Editing a minibinder against a MarR family regulator

The target is a MarR family winged helix-turn-helix transcriptional regulator from Mammaliicoccus, possibly one domain of it. Its site is a largely helical surface, with hydrophobic side chains bordered by polar and charged ones.

Target sequence: MENIEKEELLQDFKTKLLRLNTNFKFLCGHVANSNGYSLNYLNLLYFISENEGMTLAGLAESLDMDKGNLSRLLNEQIREGYVEKKMDSEDNRKIHVFITEVGSEKIKELNKICITNLDHLLKILPNEE

Starting binder, 63 residues: SNQEVKDVFESLEKIAKLLVKSPDKKIRKSAKKMLKTVKKHKKKGDEDDLDKVLDQLFDIIHQ

Computed backbone of the complex, before any changes:
Amino acid sequence: MENIEKEELLQDFKTKLLRLNTNFKFLCGHVANSNGYSLNYLNLLYFISENEGMTLAGLAESLDMDKGNLSRLLNEQIREGYVEKKMDSEDNRKIHVFITEVGSEKIKELNKICITNLDHLLKILPNEE
Amino acid sequence: SNQEVKDVFESLEKIAKLLVKSPDKKIRKSAKKMLKTVKKHKKKGDEDDLDKVLDQLFDIIHQ
């Protein structure tokens, strides 16, 4: 019964974090860094998965990231097979960015790790009201 | 947005207030530091300050 109140608190916390457009700063940041991914790398990957078809310029503006840094991170994700570029059918200077099936599966894997952090928090919270 | 950050601080304050009652001395000490940081910064709603508190919480979870 007291676990239900703790679960509601943590679910509310998760919901509020998701509103910030980056749900990674707490849930996955340290785990991601130990696996060789920067926080910016993972923020970009998650943002693309939630906003498929956005232009390169739109991504840079939304993430407040210079286009050079964005392009470097994006090329890494393309090299790993997580993300793909598609040229705009009407303007070949516009590039649209999409998550791949492999990238979507990677996101699911990372989400399992992030859920584990919330489970750990639930376990260490005292049983007081 | 600034309000969305403040909403997260609200949850962090509640979490920290529970953690300061932990039977584990290391968790209580770290949670008191976290709670102080939350109370100092919650009204401003700055994402950099939020990241600092989130790092404190992560360290508590994984100590």

The binder meets the site mainly through helices 1 and 3. All structures and binding changes here are computed predictions, not experimental observations. Each mutant is made from and compared with the baseline, the best design so far, and every edit is in the binder.

1. Q: Do valine 8 to alanine and leucine 57 to phenylalanine undermine the baseline's predicted binding? A: Yes, they undermine it. In helix 1, Val8 packs against target Phe13, Lys16, Leu17 and Leu20, whereas alanine only grazes Lys16 and Leu20. In helix 3, Phe57 trades target Phe26 for Leu118. Lost packing at position 8 is a plausible cause, though neither edit is tested alone.

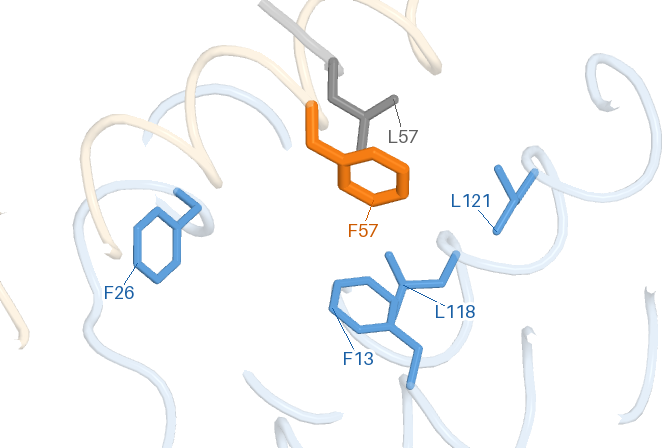
Leucine 57 to phenylalanine near target Phe13, Phe26, Leu118 and Leu121, with the old side chain gray, the new one orange and target residues blue. In every panel, a dashed line is a polar contact in that particular model; the text goes by what most predictions agree on, which may be fewer bonds.

2. Q: Does phenylalanine 58 to tyrosine leave predicted binding intact? A: Yes, essentially untouched. Either ring rests on target His30 from helix 3, and the added hydroxyl finds no hydrogen-bond partner on the target. The baseline stays.

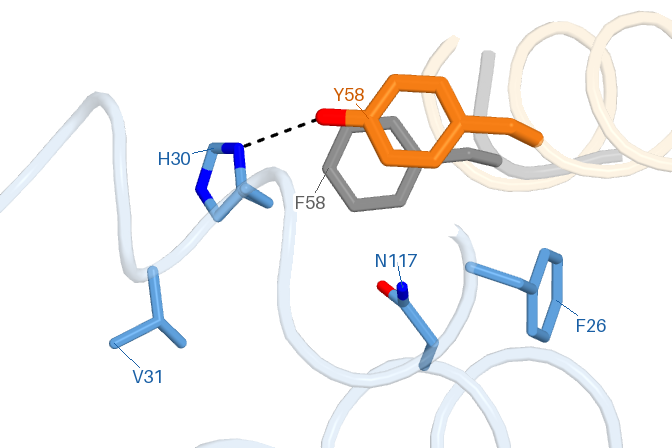
Phenylalanine 58 to tyrosine near target Phe26, His30, Val31 and Asn117.

3. Q: What is the predicted effect of serine 11 to phenylalanine with aspartate 51 to serine? A: Unfavourable: binding suffers. Ser11 hydrogen-bonds to target Asp12 and Lys16, and Asp51 forms a salt bridge with target Lys25. Phenylalanine lacks the hydroxyl and serine the charge for those roles, but the mutant cannot be placed reliably, so its contacts are unknown.

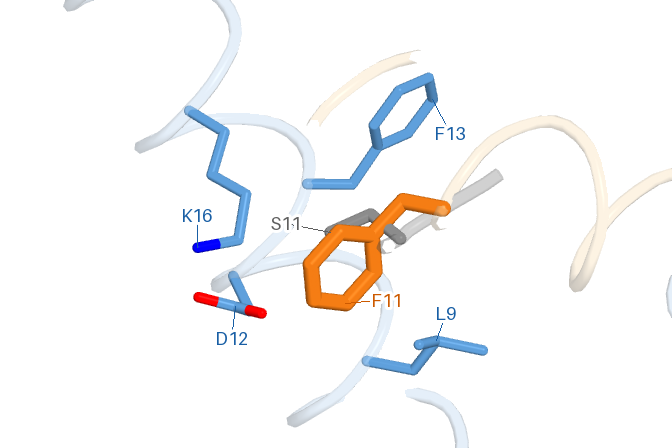
Serine 11 to phenylalanine near target Leu9, Asp12, Phe13 and Lys16.

4. Q: With glutamate 4 to glutamine and leucine 19 to tyrosine, is the predicted binder stronger or weaker? A: Weaker. Gln4 barely reaches target Arg19 and Leu20, where glutamate packs. Tyr19 gives up leucine's hold on target Ile124 and Leu125, and the binder shifts. The larger, more polar ring may fit that aliphatic patch poorly.

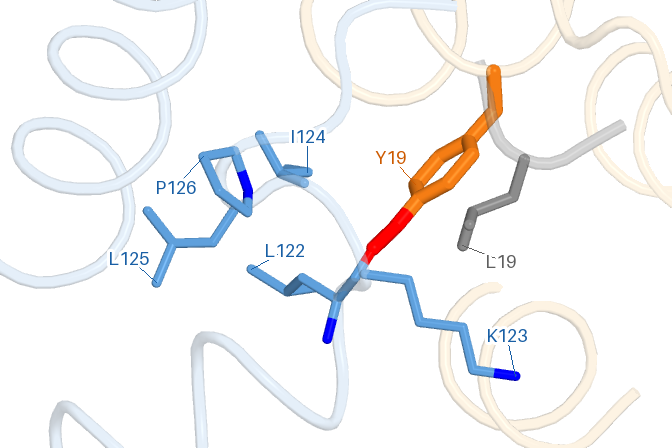
Leucine 19 to tyrosine beside target Leu122 through Pro126.

5. Q: Is the aspartate 55 to lysine mutant predicted to bind more poorly than the baseline? A: No, it binds better in the model and becomes the baseline. Aspartate's hydrogen bond to target His30 disappears, and lysine only brushes target Phe26, so the contacts offer little explanation. Perhaps an acid is unwelcome beside this aromatic surface.

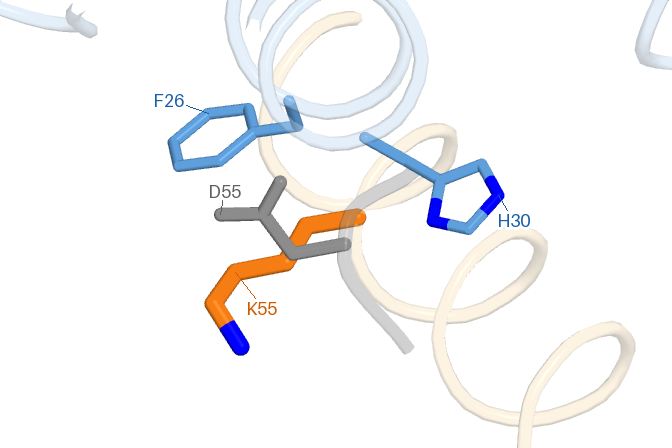
Aspartate 55 to lysine near target Phe26 and His30.

6. Q: Does isoleucine 61 to leucine undermine the baseline's predicted binding? A: No, it keeps pace. Near the end of helix 3, leucine retains target His120 and Leu121 and adds Ile124, while binder Leu57 loses target Leu121. The packing seems merely redistributed, and the edit is not kept.

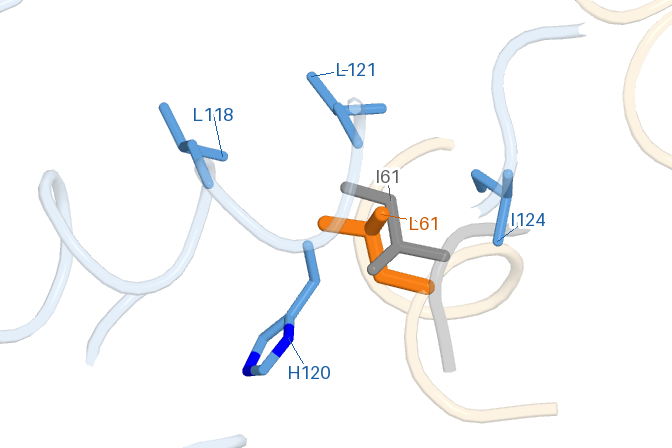
Isoleucine 61 to leucine near target Leu118, His120, Leu121 and Ile124.

7. Q: Does isoleucine 15 to leucine leave predicted binding intact? A: Yes, much as it is. Both side chains nestle against target Leu9, Phe13 and Leu121, and leucine also reaches Leu125. This hydrophobic patch apparently accepts either shape. Ile15 stays.

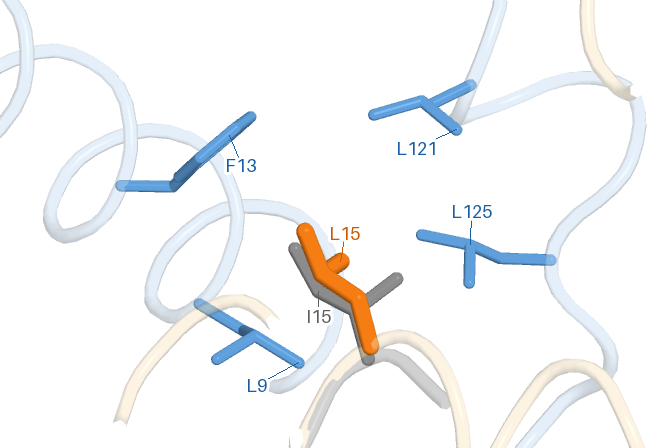
Isoleucine 15 to leucine near target Leu9, Phe13, Leu121 and Leu125.

8. Q: What is the predicted effect of glutamate 47 to arginine? A: Neutral: binding is about the same. Early in helix 3, glutamate hardly touches the target, while arginine packs and hydrogen-bonds with target Thr22. A bond at this edge may gain little over bonding to water. The baseline stays.

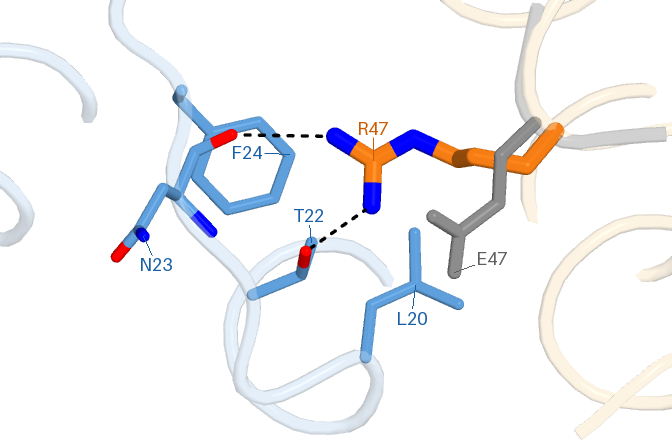
Glutamate 47 to arginine near target Leu20, Thr22, Asn23 and Phe24.

9. Q: With glutamate 47 to arginine, isoleucine 61 to leucine and histidine 62 to asparagine, is the predicted binder stronger or weaker? A: Neither; it is comparable. Arg47 lies against target Thr22, and Leu61 adds target Leu118 and Ile124. Asn62 exchanges histidine's hydrogen bond to target Asn117 for simple contact with His30. None is carried forward here.

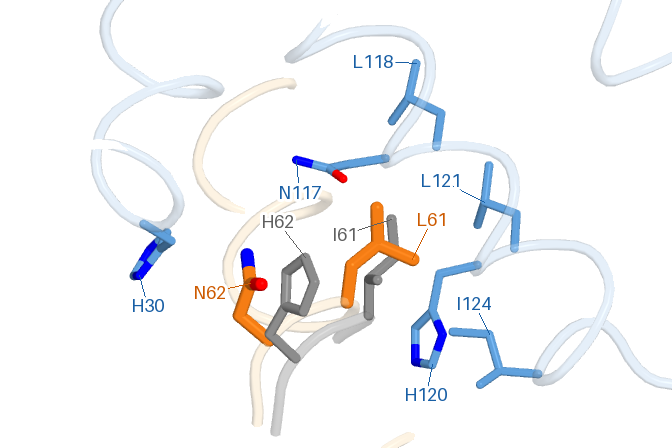
Isoleucine 61 to leucine and histidine 62 to asparagine near target His30, Asn117, His120 and Leu121.

10. Q: Is the mutant with aspartate 7 to asparagine, serine 11 to aspartate and phenylalanine 58 to tyrosine predicted to bind more poorly? A: Yes, more poorly. Asp11 gains a salt bridge to target Lys16, but binder Glu10 loses its own, and the hydrogen bonds from positions 7 and 11 vanish. Tyr58 keeps target His30 and trades Leu27 for Val31. Since Tyr58 alone is neutral earlier, suspicion falls on helix 1, where Asp11 may be repelled by target Asp12.

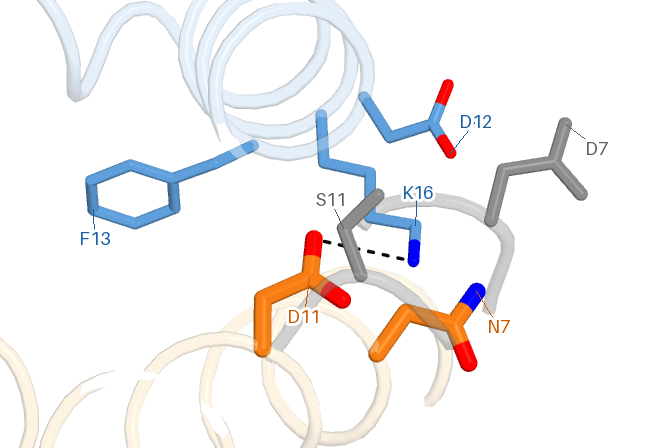
Serine 11 to aspartate and aspartate 7 to asparagine near target Asp12, Phe13 and Lys16.

11. Q: Do phenylalanine 58 to alanine and histidine 62 to asparagine undermine the baseline's predicted binding? A: No, they build on it greatly, and this mutant becomes the baseline. Ala58 keeps target His30 but releases Leu27. Asn62 leaves target Asn117 and hydrogen-bonds to the backbone of His30 and Ala32. Mutant 9 has Asn62 beside Phe58 and lacks these bonds, so removing the ring may let the amide reach the backbone. Alanine is never tested alone, so the credit goes to the pair.

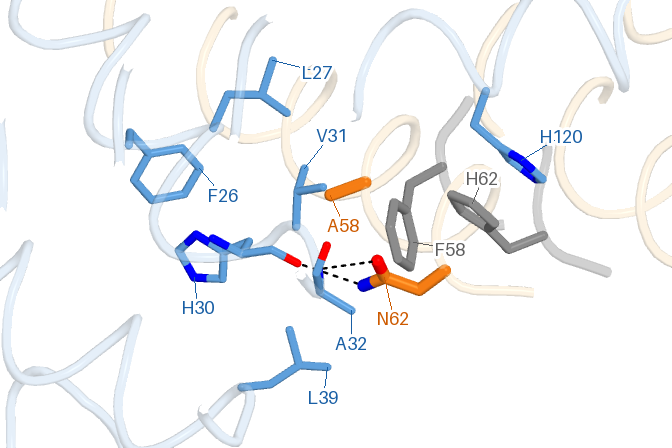
Phenylalanine 58 to alanine and histidine 62 to asparagine near target Phe26, Leu27, His30, Val31 and Ala32.

12. Q: Do glutamate 4 to proline, aspartate 51 to glutamine and lysine 55 to glycine leave predicted binding intact? A: No, they impair it severely. Pro4 keeps target Leu20 and adds Arg19, but Gln51 loses aspartate's hydrogen bond to target Asn23. Glycine gives up most of the packing that Lys55 now has on target Phe26 and His30. It may also loosen helix 3, where Asn62 loses its bond to target Ala32.

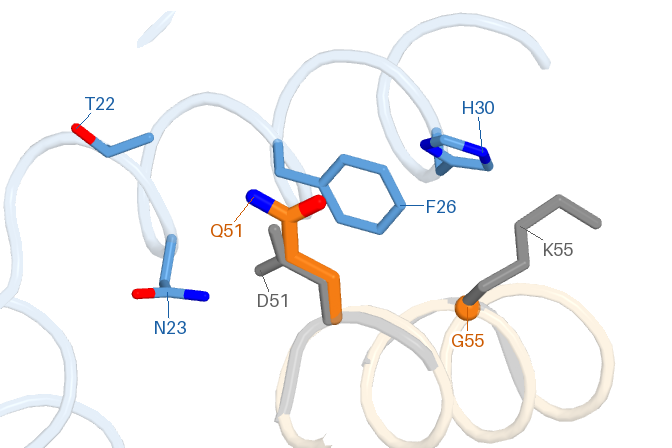
Aspartate 51 to glutamine and lysine 55 to glycine near target Thr22, Asn23, Phe26 and His30.

13. Q: What is the predicted effect of glutamate 47 to arginine, lysine 55 to leucine and isoleucine 61 to leucine? A: Favourable: binding improves, and all three enter the baseline. Arg47 adds a hydrogen bond to target Asn23, Leu55 covers target Phe26 and His30 as lysine does, and Leu61 stays on target Leu121. Leucine plausibly suits the two rings better than a charged residue. The other edits are neutral on an earlier baseline, which hints at Leu55 without isolating it.

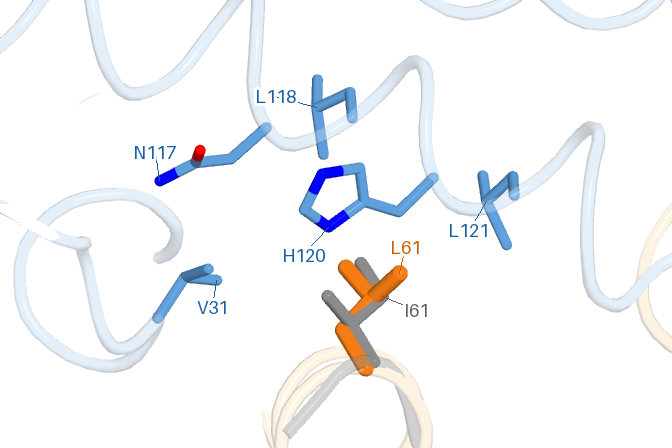
Isoleucine 61 to leucine near target Val31, Asn117, Leu118, His120 and Leu121.

14. Q: With isoleucine 15 to glutamine and leucine 19 to isoleucine, is the predicted binder stronger or weaker? A: Much weaker. Gln15 hydrogen-bonds to the backbone of target Leu9 and keeps Phe13, but loses packing on Leu9 and Leu121. Ile19 trades target Ile124 for Leu121. A polar amide in this hydrophobic patch is the likelier problem, though the edits come together.

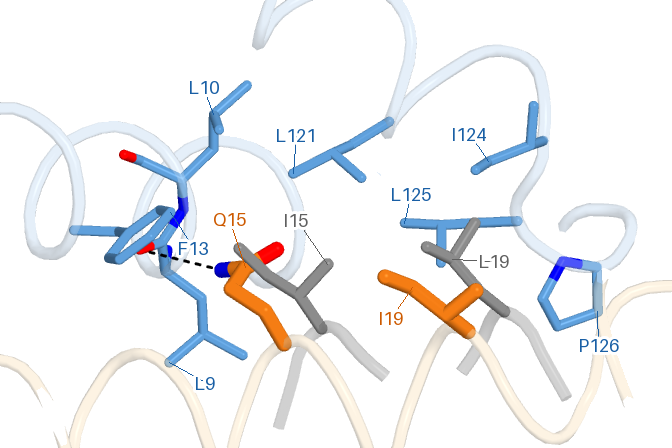
Isoleucine 15 to glutamine and leucine 19 to isoleucine near target Leu9, Phe13, Leu121, Ile124 and Leu125.

15. Q: Is the mutant with glutamate 4 to aspartate, proline 23 to glutamate and leucine 55 to glutamate predicted to bind more poorly? A: Yes, far more poorly. Asp4 keeps target Leu20 and adds Arg19, while loop position 23 loses its faint touch on target Pro126. Glu55 abandons target Phe26 and His30. That fits the idea that an acid is unwelcome there, although the other edits may contribute.

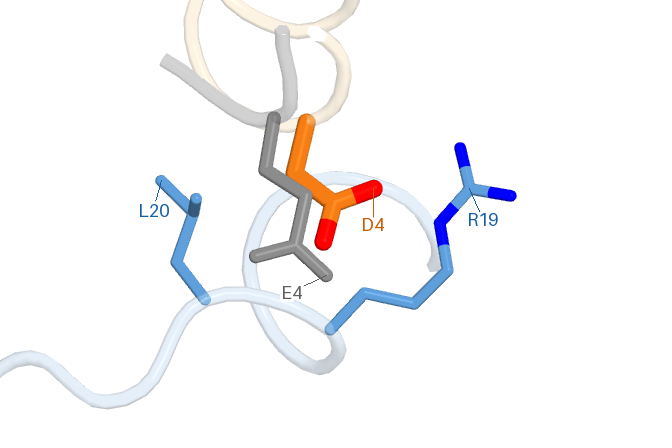
Glutamate 4 to aspartate near target Arg19 and Leu20.

16. Q: Does arginine 47 to lysine undermine the baseline's predicted binding? A: No, it keeps pace. The backbone hydrogen bond with target Asn23 survives and the additional one goes, suggesting that the latter matters little. Arg47 stays.

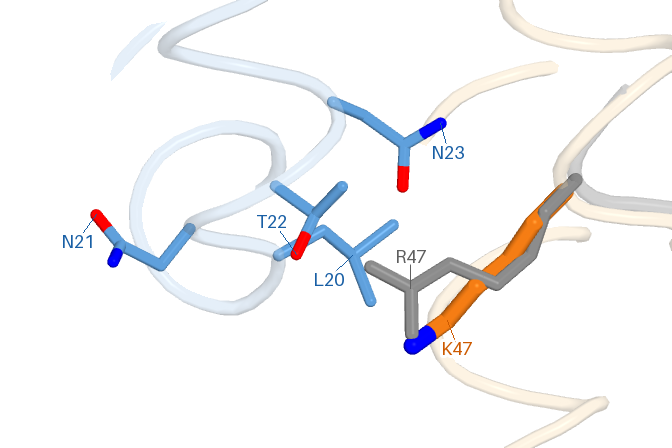
Arginine 47 to lysine beside target Leu20 through Asn23.

17. Q: Do lysine 14 to tyrosine and leucine 57 to arginine leave predicted binding intact? A: No, they impair it badly. In the baseline, Lys14 lies on target Leu9 and Leu57 on target Phe13. No dependable arrangement emerges for the mutant, so blaming a charge forced into the hydrophobic centre remains a guess.

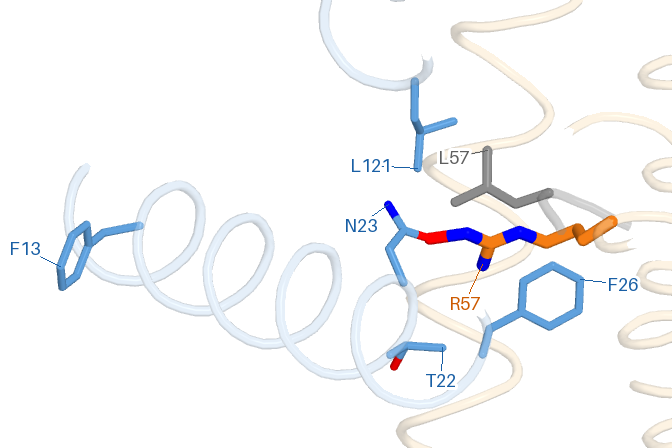
Leucine 57 to arginine near target Phe13, Thr22, Asn23, Phe26 and Leu121.

18. Q: What is the predicted effect of leucine 54 to lysine? A: Strongly unfavourable: binding suffers. From the middle of helix 3, Leu54 packs against target Phe13, Leu17, Asn23 and Leu27. Lysine leaves them all for Phe26 and a hydrogen bond to Thr22, and binder Arg47 loses its bonds to target Asn23. The charge probably turns away to avoid burial, leaving the hydrophobic centre unfilled.

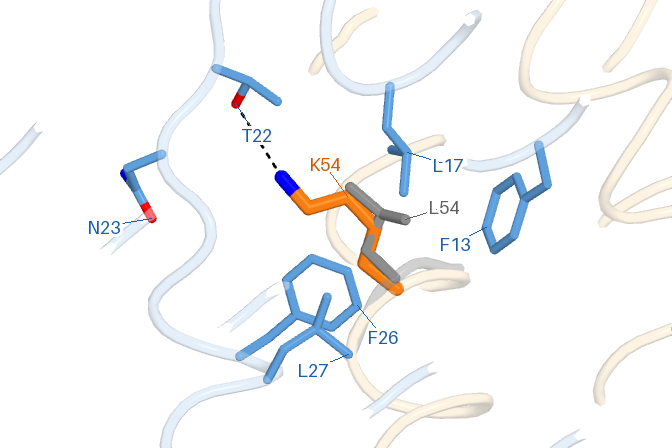
Leucine 54 to lysine near target Phe13, Leu17, Thr22, Asn23, Phe26 and Leu27.

The best design overall is mutant 13, predicted to bind far better than the start, with a confidently modelled interface. It carries Arg47, Leu55, Ala58, Leu61 and Asn62, all in helix 3.

Final binder: SNQEVKDVFESLEKIAKLLVKSPDKKIRKSAKKMLKTVKKHKKKGDRDDLDKVLLQLADILNQ

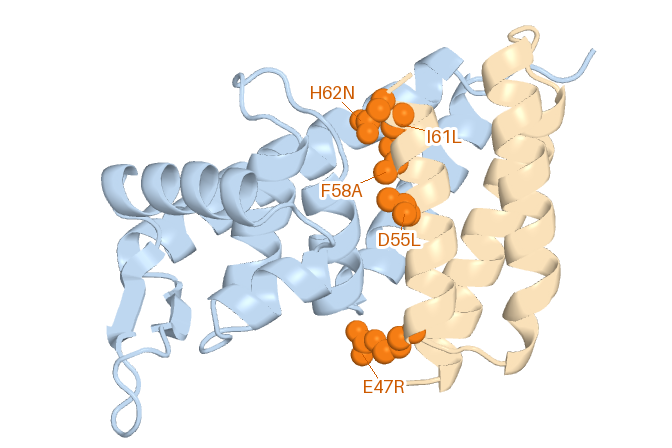
The final complex, with the target pale blue, the binder pale orange and side chains that differ from the start as orange spheres.

The predictions favor an aliphatic binder face around target Phe13 and its neighbouring leucines. Binder Leu54 has the clearest support, joined by Val8, Leu57 and isoleucine or leucine at 15 and 61. Binder Leu19 covers target Ile124 and Leu125.

Further along, they favor binder Leu55 on target Phe26 and His30, and a small Ala58 paired with Asn62, whose amide reaches the target backbone. Binder Ser11 and Asp51 are worth retaining, while position 47 is forgiving.

They disfavor lysine at binder position 54 and an acid at 55. Edits tested only in combination also warn against glycine at 55, arginine or phenylalanine at 57, alanine at 8, glutamine at 15, tyrosine at 19, and phenylalanine or aspartate at 11. In these models, a new hydrogen bond does not repay the loss of central hydrophobic packing.